# Nanobody replacements at an interface with phosphoribosylpyrophosphate synthetase

The target is phosphoribosylpyrophosphate synthetase from a Bacteroidota bacterium.

Target sequence: MITQRSSVGFDTLYDAIEQAKREGYSIEFVINERGFLDPDSGKTYLPESITAMEVIRIDAPYSEPDAQSILYLLQTVDGRRGWVSDAYGPYSNETLAGHLSRIVENFNSES

Starting nanobody (both chains are numbered sequentially): QVQLQESGGGLVQPGGSLRLSCAASGTGSRLNAMGWYRQAPGKERELVASILPGGSTRYAESVEGRFTISRDNVKNTLYLQMNSLKPEDTAMYYCRDFYTDSWGQGTQVTVSS

Co-folded model of the target and the binder:
Amino acid sequence: MITQRSSVGFDTLYDAIEQAKREGYSIEFVINERGFLDPDSGKTYLPESITAMEVIRIDAPYSEPDAQSILYLLQTVDGRRGWVSDAYGPYSNETLAGHLSRIVENFNSES
Amino acid sequence: QVQLQESGGGLVQPGGSLRLSCAASGTGSRLNAMGWYRQAPGKERELVASILPGGSTRYAESVEGRFTISRDNVKNTLYLQMNSLKPEDTAMYYCRDFYTDSWGQGTQVTVSS
């Protein structure tokens, strides 16, 4: 399932990530060509293996009005929980967008 | 396709230091997210250190404070500085490019008195 969380309680991406970790989203997923890698376990989760996604938009501070970040909280089919942000993509965000589209498509086909 | 080649392993006494290098070549990687893994005989391969896309570094608890991961984006090379080495650090060390999920061939580190 896909949900959105209000950004009102988060001043920065860092604060949102720290709160996510406290909520049990402990994996910092790395985007690879196939999906979402957990470097600690070495396992890559395909987008189709994501069972829940929560989206948190972090609005830019007044001094940087065009700087916006999105934090995605992901739950996997084997019950693991982690996060990924579009702000931490050092290469094209097209790969992330493709993975996210497959997550959305998979949820829509299962609804 | 990225190609990774590790070097810098060897035999060292306890308390010694080594610096491992992982040279990256080919297409598909910019050394943005990579890690060092190690595998001792009879054990599973484990993450030792990583640099993640946001630039943060992470270390296995057993090596924190002793090992330092770094990269040189001009040379396309990932490094692992290993200080205060212990016999339990003996393993084959591998680098991994997370984006392409590519591995190097490994470099042996042996810590023996």
């Amino acid at each position: 399932m896909i949900t959105q969380r209000s950004s009102v309680g988060f001043d920065t991406l860092y604060d949102a990530i720290e709160q996510a970790k406290r909520e049990g989203y402990s994996i910092e997923f790395v985007i690879n060509e196939r999906g979402f890698l957990d470097p600690d376990s070495g396992k890559t989760y395909l987008p189709e293996s994501i069972t829940a996604m929560e989206v948190i938009r972090i609005d830019a501070p007044y001094s940087e009005p065009d700087a916006q970040s999105i934090l995605y909280l992901l739950q996997t089919v084997d019950g693991r929980r982690g996060w990924v942000s579009d702000a931490y993509g050092p290469y094209s965000n097209e790969t992330l967008a493709g993975h996210l589209s497959r997550i959305v498509e998979n949820f829509n086909s299962e609804s | 396709q990225v190609q990774l080649q590790e070097s810098g392993g060897g035999l060292v006494q306890p308390g010694g230091s080594l610096r491992l290098s992982c040279a990256a070549s080919g297409t598909g990687s910019r050394l943005n997210a990579m890690g060092w893994y190690r595998q001792a005989p009879g054990k599973e391969r484990e993450l030792v250190a990583s640099i993640l896309p946001g630039g943060s570094t992470r270390y296995a608890e057993s090596v924190e404070g002793r090992f330092t991961i770094s990269r040189d984006n001009v040379k396309n090379t990932l490094y692992l500085q290993m200080n205060s080495l212990k016999p339990e650090d003996t393993a084959m060390y591998y680098c991994r490019d997370f984006y392409t999920d590519s591995w190097g061939q490994g470099t042996q580190v042996t810590v023996s008195s």

All structures and binding effects described here are computational predictions, with no experimental measurement behind them.

## The aromatic residues of CDR3

The first variant replaces Y with L at position 99 of the binder, in CDR3, and predicted binding is much weaker. The original Y99 lies against target N32, E33 and T95, with a hydrogen bond to T95 and another between its backbone and that of E33. The variant cannot be placed reliably on the target. Leucine has neither a ring nor a hydroxyl, and either could matter here.

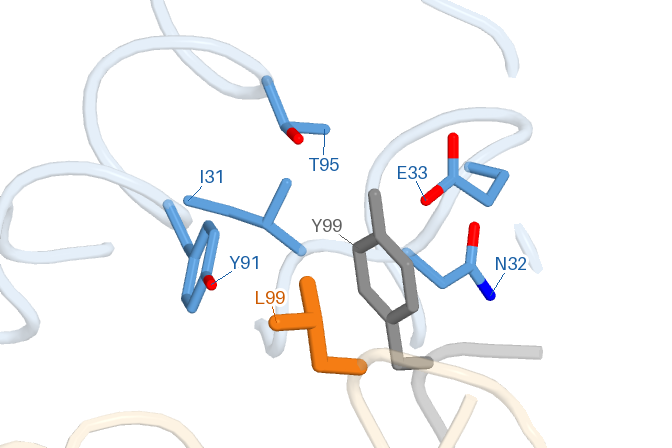
Y to L at position 99 near target N32, E33 and T95, with the old side chain gray, the new one orange and target residues blue. Dashes in these pictures mark polar contacts in a single prediction; the text follows the consensus of the predictions, so the two can differ.

Next door, F to I at position 98 is also expected to reduce affinity sharply. Binder F98 covers a nonpolar patch formed by target V30, L37 and P39, whereas the variant has no dependable binding geometry. Isoleucine is hydrophobic too, so the size or flat shape of the ring probably counts.

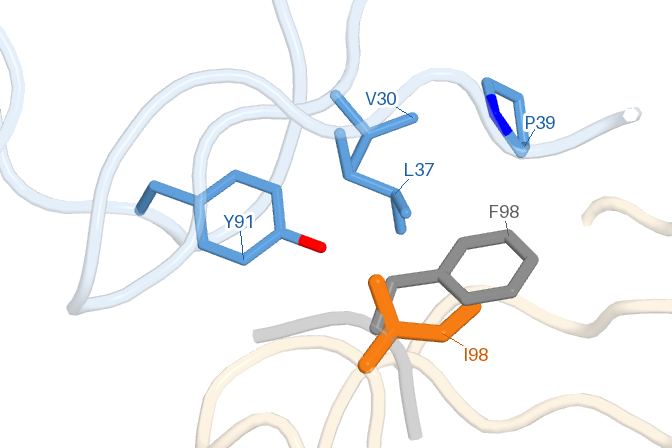
F to I at position 98, with target V30, L37 and P39.

## CDR2 and the neighboring loops

Two CDR2 replacements come together, L to N at position 52 and P to Y at position 53, and predicted affinity rises. Binder L52 only rests against target E28, while N52 hydrogen-bonds to E28 and Y88 and also lies against Y88. Binder Y53 keeps the proline's contacts with target V30 and Y88, reaches I31 and S92, and hydrogen-bonds to the I31 backbone. Both changes plausibly suit this partly polar surface, but their contributions cannot be separated. The variant becomes the parent sequence.

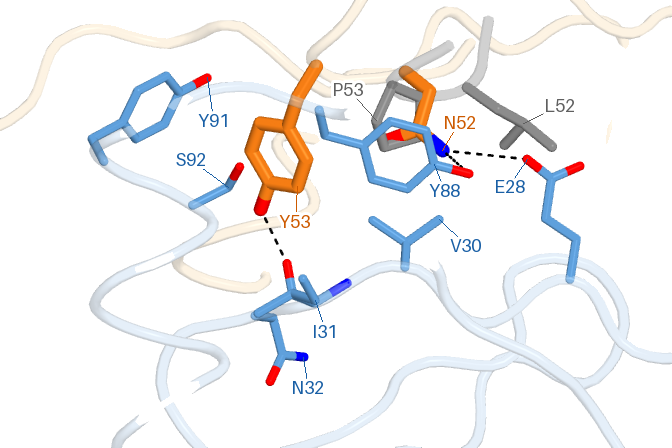
L to N at position 52 and P to Y at position 53, with target E28, V30, I31, Y88 and S92.

With R to N at position 96 in CDR3, predicted binding is essentially unchanged. Binder R96 touches target L37 and hydrogen-bonds to the G42 backbone, but the shorter asparagine finds no lasting partner. Binder N52 also loses its bond to target Y88. These contacts appear dispensable in this setting, and the parent sequence is retained.

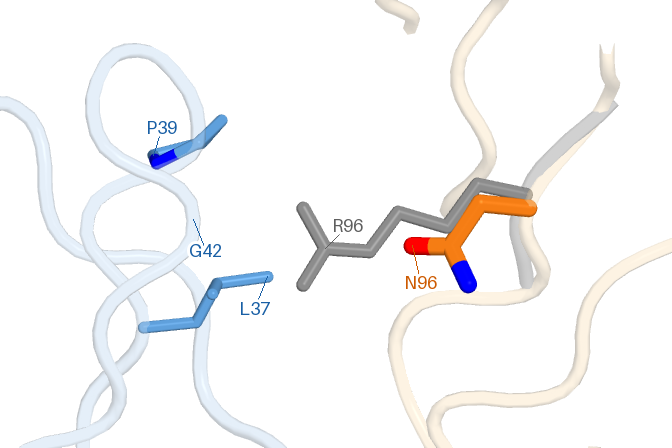
R to N at position 96, with target L37, P39 and G42.

Combining N to Y at position 32 in CDR1 with Y to S at position 53 lowers predicted affinity greatly. No reliable complex emerges. In the parent sequence, binder N32 has no persistent target contact, while Y53 spans target V30, I31, Y88 and S92. Removal of that ring is the likelier cause, though this variant alone cannot establish it.

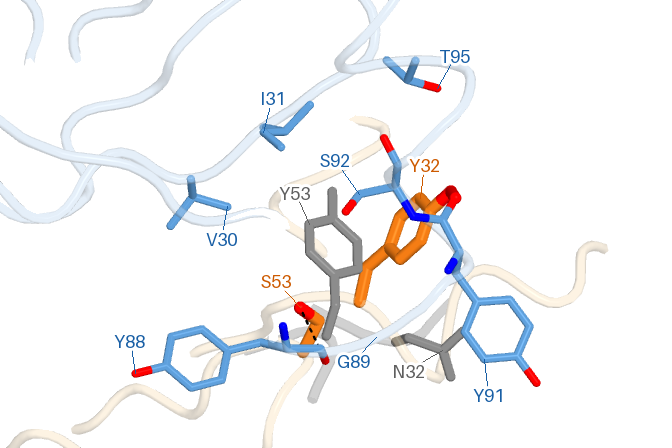
N to Y at position 32 and Y to S at position 53, with target V30, I31, Y88 and S92.

Predicted binding is also far weaker for N to A at position 32 together with F to T at position 98. Again the binder's placement is uncertain. Threonine is small and polar, and probably covers target V30, L37 and P39 poorly. That reading agrees with the isoleucine result, although the alanine may contribute.

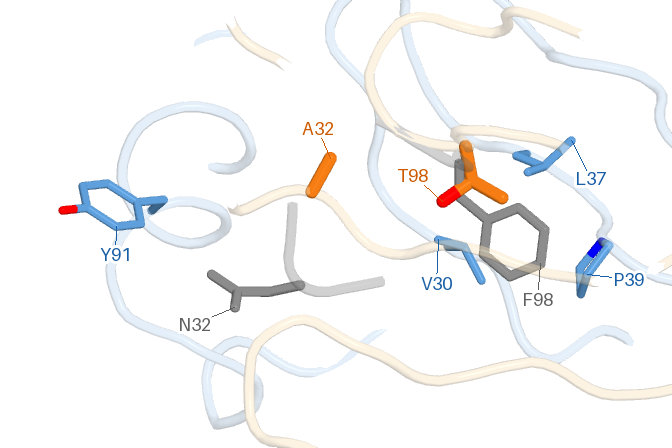
N to A at position 32 and F to T at position 98, with target V30, L37 and P39.

## Position 52 and the adjoining CDR1

A single replacement, N to R at position 52, is expected to enhance affinity. The asparagine's hydrogen bonds to target E28 and Y88 give way to a salt bridge with E28 and packing against V30. Arginine seems able to serve both the acidic residue and its nonpolar neighbor. The gain comes despite the loss of a salt bridge between binder R58 and target D40, and R52 enters the parent sequence.

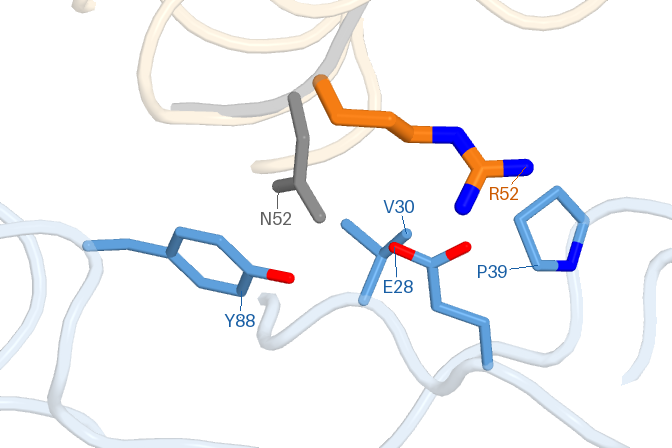
N to R at position 52, with target E28, V30 and Y88.

When N to Y at position 32 accompanies R to N at position 52, predicted affinity falls. Binder position 32 holds no stable contact with either side chain. N52 trades the salt bridge and V30 contact for a hydrogen bond to target E28 and packing on Y88, which could account for the decline. This variant differs from the earlier Y32 variant only in having Y53 instead of S53, and it still forms a defined complex, pointing to serine as the cause of that earlier loss.

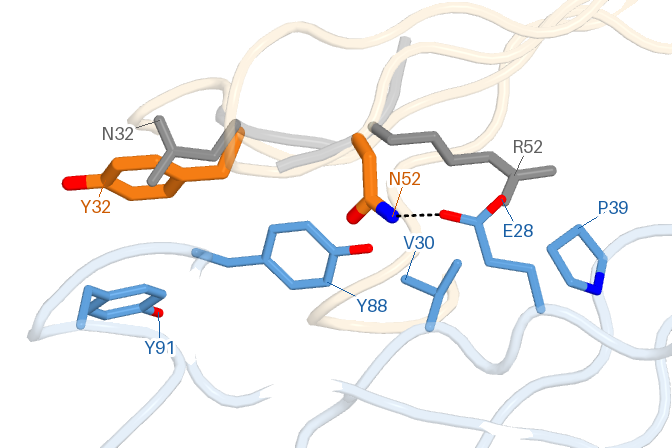
N to Y at position 32 and R to N at position 52, with target E28, V30 and Y88.

## Positions 30 and 101

The next variant pairs R to Y at position 30 in CDR1 with D to Y at position 101 in CDR3, and its predicted binding is much weaker. Binder R30 lies against target Y91 and hydrogen-bonds to its backbone, and Y30 keeps neither interaction. Binder D101 only grazes target R34 and T44, whereas Y101 packs against N32, R34 and T44 and hydrogen-bonds to N32 and T44. Meanwhile, binder R96 loses target L37 and G42. The new contacts evidently do not compensate, and either replacement may be responsible.

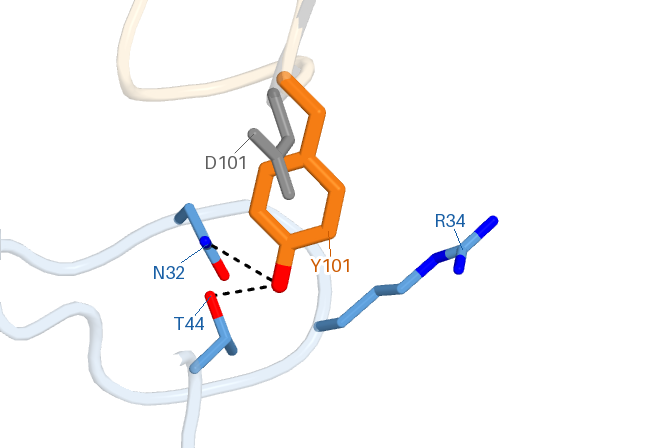
D to Y at position 101, with target N32, R34 and T44.

On its own, D to Q at position 101 is expected to reduce affinity. Glutamine reaches target N32 and hydrogen-bonds to T44, but binder R96 again loses L37 and G42, and framework L47 loses target D40. A longer side chain may shift the surrounding interface, or the negative charge near target R34 may be useful. The R96 losses alone are an unconvincing explanation, since replacing that residue made little difference.

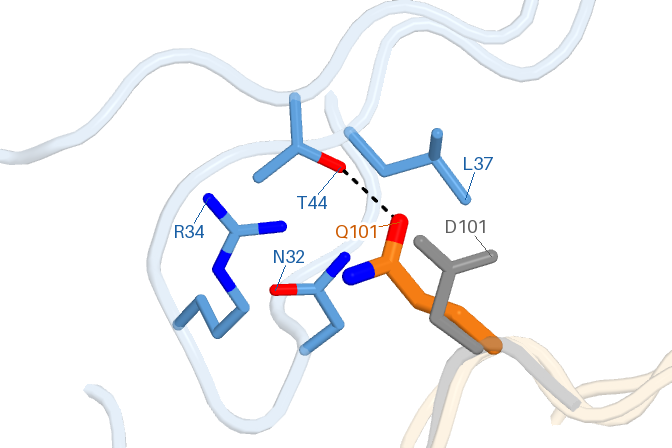
D to Q at position 101, with target N32, R34, L37 and T44.

## The CDR2 and CDR3 contact surfaces

Predicted affinity falls steeply with Y to R at position 53 plus R to K at position 96. Binder R53 leaves the tyrosine's site on target V30, I31 and Y88, contacting P90, Y91 and the G89 backbone instead. K96 keeps the bond to target G42 but loses L37. Elsewhere, binder Y99 exchanges packing on target T95 for Y91, and D101 gains a salt bridge to R34 and a hydrogen bond to T44. Given the earlier tolerance at position 96, losing Y53 is the more probable cause.

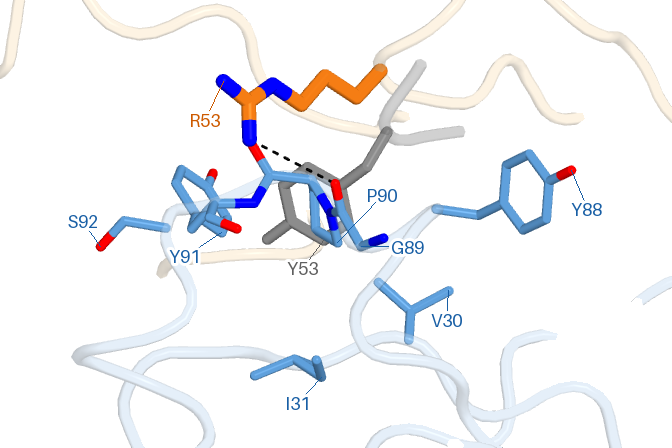
Y to R at position 53, with target V30, I31, Y88, G89, P90 and Y91.

For R to K at position 58 in CDR2, combined with F to V at position 98, predicted binding is far weaker. In the parent sequence, binder R58 forms a salt bridge with target E28 and F98 covers the nonpolar patch, but the variant yields no trustworthy arrangement. Valine resembles the other β-branched residues tried at position 98, so the effect of K58 remains unresolved.

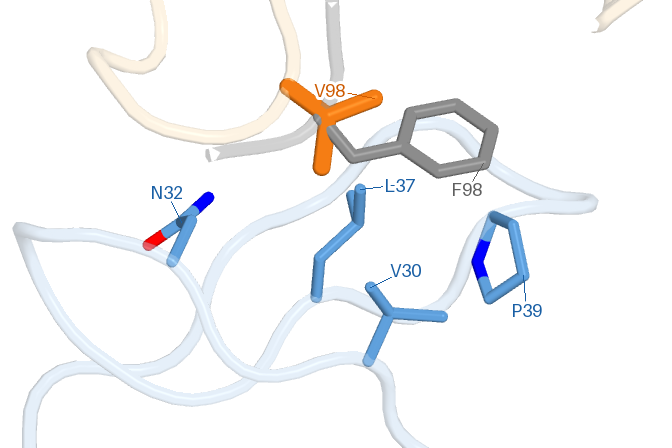
F to V at position 98, with target V30, L37 and P39.

The replacement of R with K at position 52 is expected to reduce affinity markedly. Lysine still forms a salt bridge with target E28, but packs against E28 and Y88 instead of V30. Binder Y53 loses its packing on target V30 and I31, and R58 switches its salt bridge from E28 to D40. Positive charge alone is thus insufficient, and arginine's longer reach and flat guanidinium group may help position the whole loop.

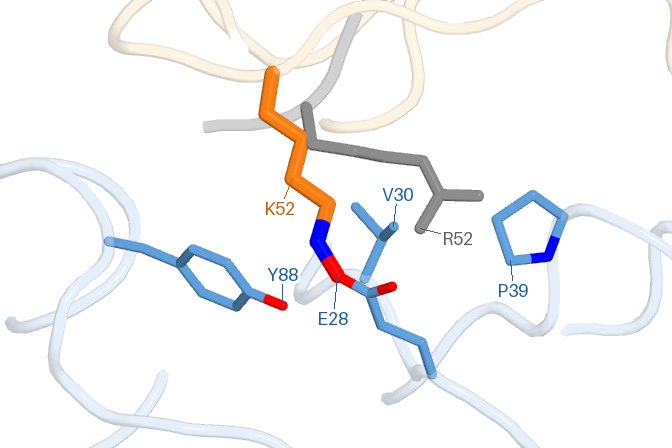
R to K at position 52, with target E28, V30 and Y88.

With Y to Q at position 99, predicted affinity drops substantially. The backbone bond to target E33 survives and glutamine touches Y91, but the packing on N32, E33 and T95 disappears, along with the hydrogen bond to T95. Together with the leucine result, this suggests that neither a polar nor an aliphatic side chain stands in for tyrosine.

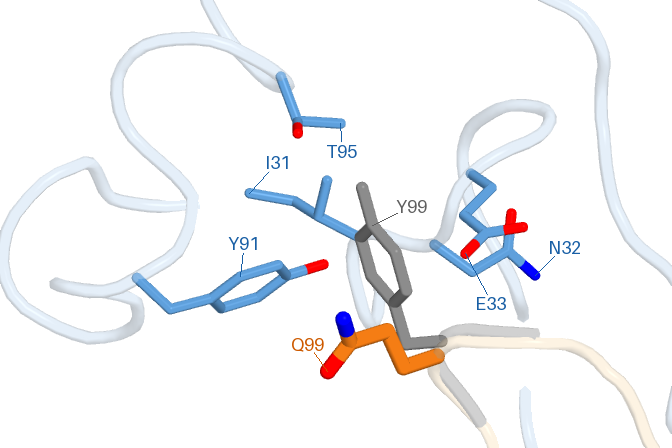
Y to Q at position 99, with target N32, E33, Y91 and T95.

## CDR1 and CDR3 around target V30

In CDR1, S to D at position 29 and N to G at position 32 leave predicted affinity about the same. Neither binder position engages the target consistently before or after, which fits the neutral result. The parent sequence stays as it is.

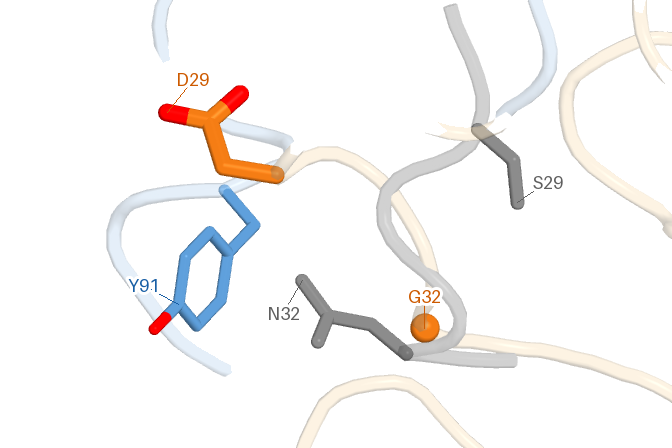
S to D at position 29 and N to G at position 32, with target Y91.

Predicted binding is stronger after A to P at position 33, also in CDR1. Alanine only brushes target V30, whereas proline packs against it. Binder F98 gains a hydrogen bond from its backbone to target N32, while Y53 gives up its V30 contact. Proline probably fills the space better and may also stiffen the loop. This replacement joins the parent sequence.

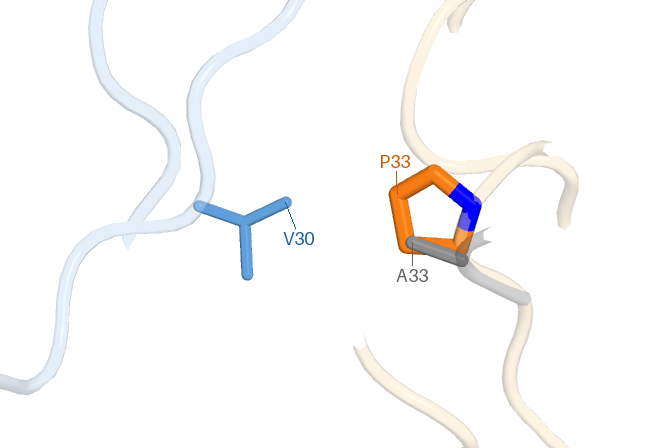
A to P at position 33, with target V30.

On that background, F to D at position 98 is expected to reduce affinity. Aspartate keeps the backbone bond to target N32 and the L37 contact, but loses V30 and P39, a plausible cost of putting a short, charged group on a nonpolar patch. Binder Y37 and R96 lose their bonds to the target backbone at P39 and G42. Binder N32 and Y53 gain contacts with target Y91, and D101 pairs with R34. The decline is milder than with isoleucine, but the parent sequences differ, so the two cannot be compared directly.

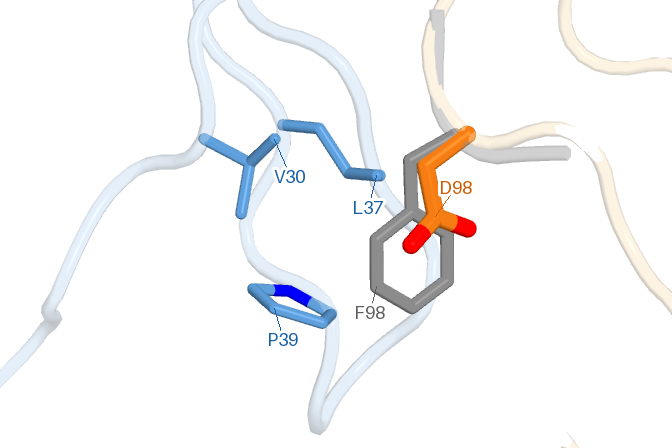
F to D at position 98, with target V30, L37 and P39.

## What the predictions favor at this site

The best design carries A to P at position 33, L to R at position 52 and P to Y at position 53. Its predicted binding is much stronger than that of the starting nanobody, and its interface is modelled with confidence.

Final sequence: QVQLQESGGGLVQPGGSLRLSCAASGTGSRLNPMGWYRQAPGKERELVASIRYGGSTRYAESVEGRFTISRDNVKNTLYLQMNSLKPEDTAMYYCRDFYTDSWGQGTQVTVSS

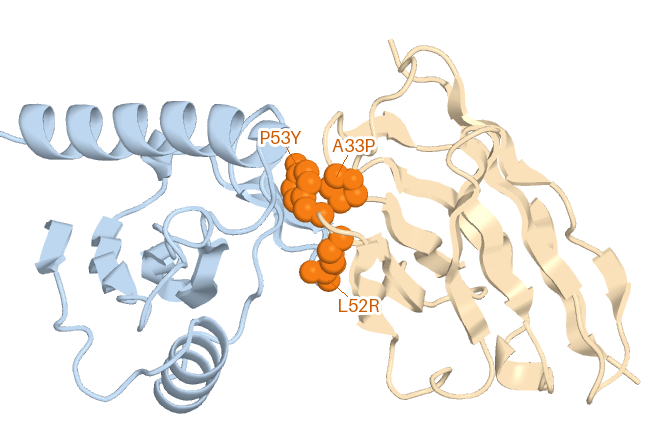
The whole final complex, with the target pale blue, the binder pale orange and side chains that differ from the start as orange spheres.

The predictions favor three aromatic residues on the binder: F98 over target V30, L37 and P39; Y99 against N32, E33, Y91 and T95; and Y53 against I31, Y88 and S92. Both tyrosines also make hydrogen bonds. Target E28 is best served by arginine at binder position 52, accompanied by R58, and target V30 by the added packing of proline at position 33. Binder R30 on target Y91 and framework Y37 and L47 on target P39 complete the interface, though none was tested alone.

The changes to avoid are those that remove any of the three rings, put lysine or asparagine in place of R52, or exchange D101 for a larger neutral residue, even when new contacts appear. Binder positions 29, 32 and 96 look more tolerant, within the few replacements tried.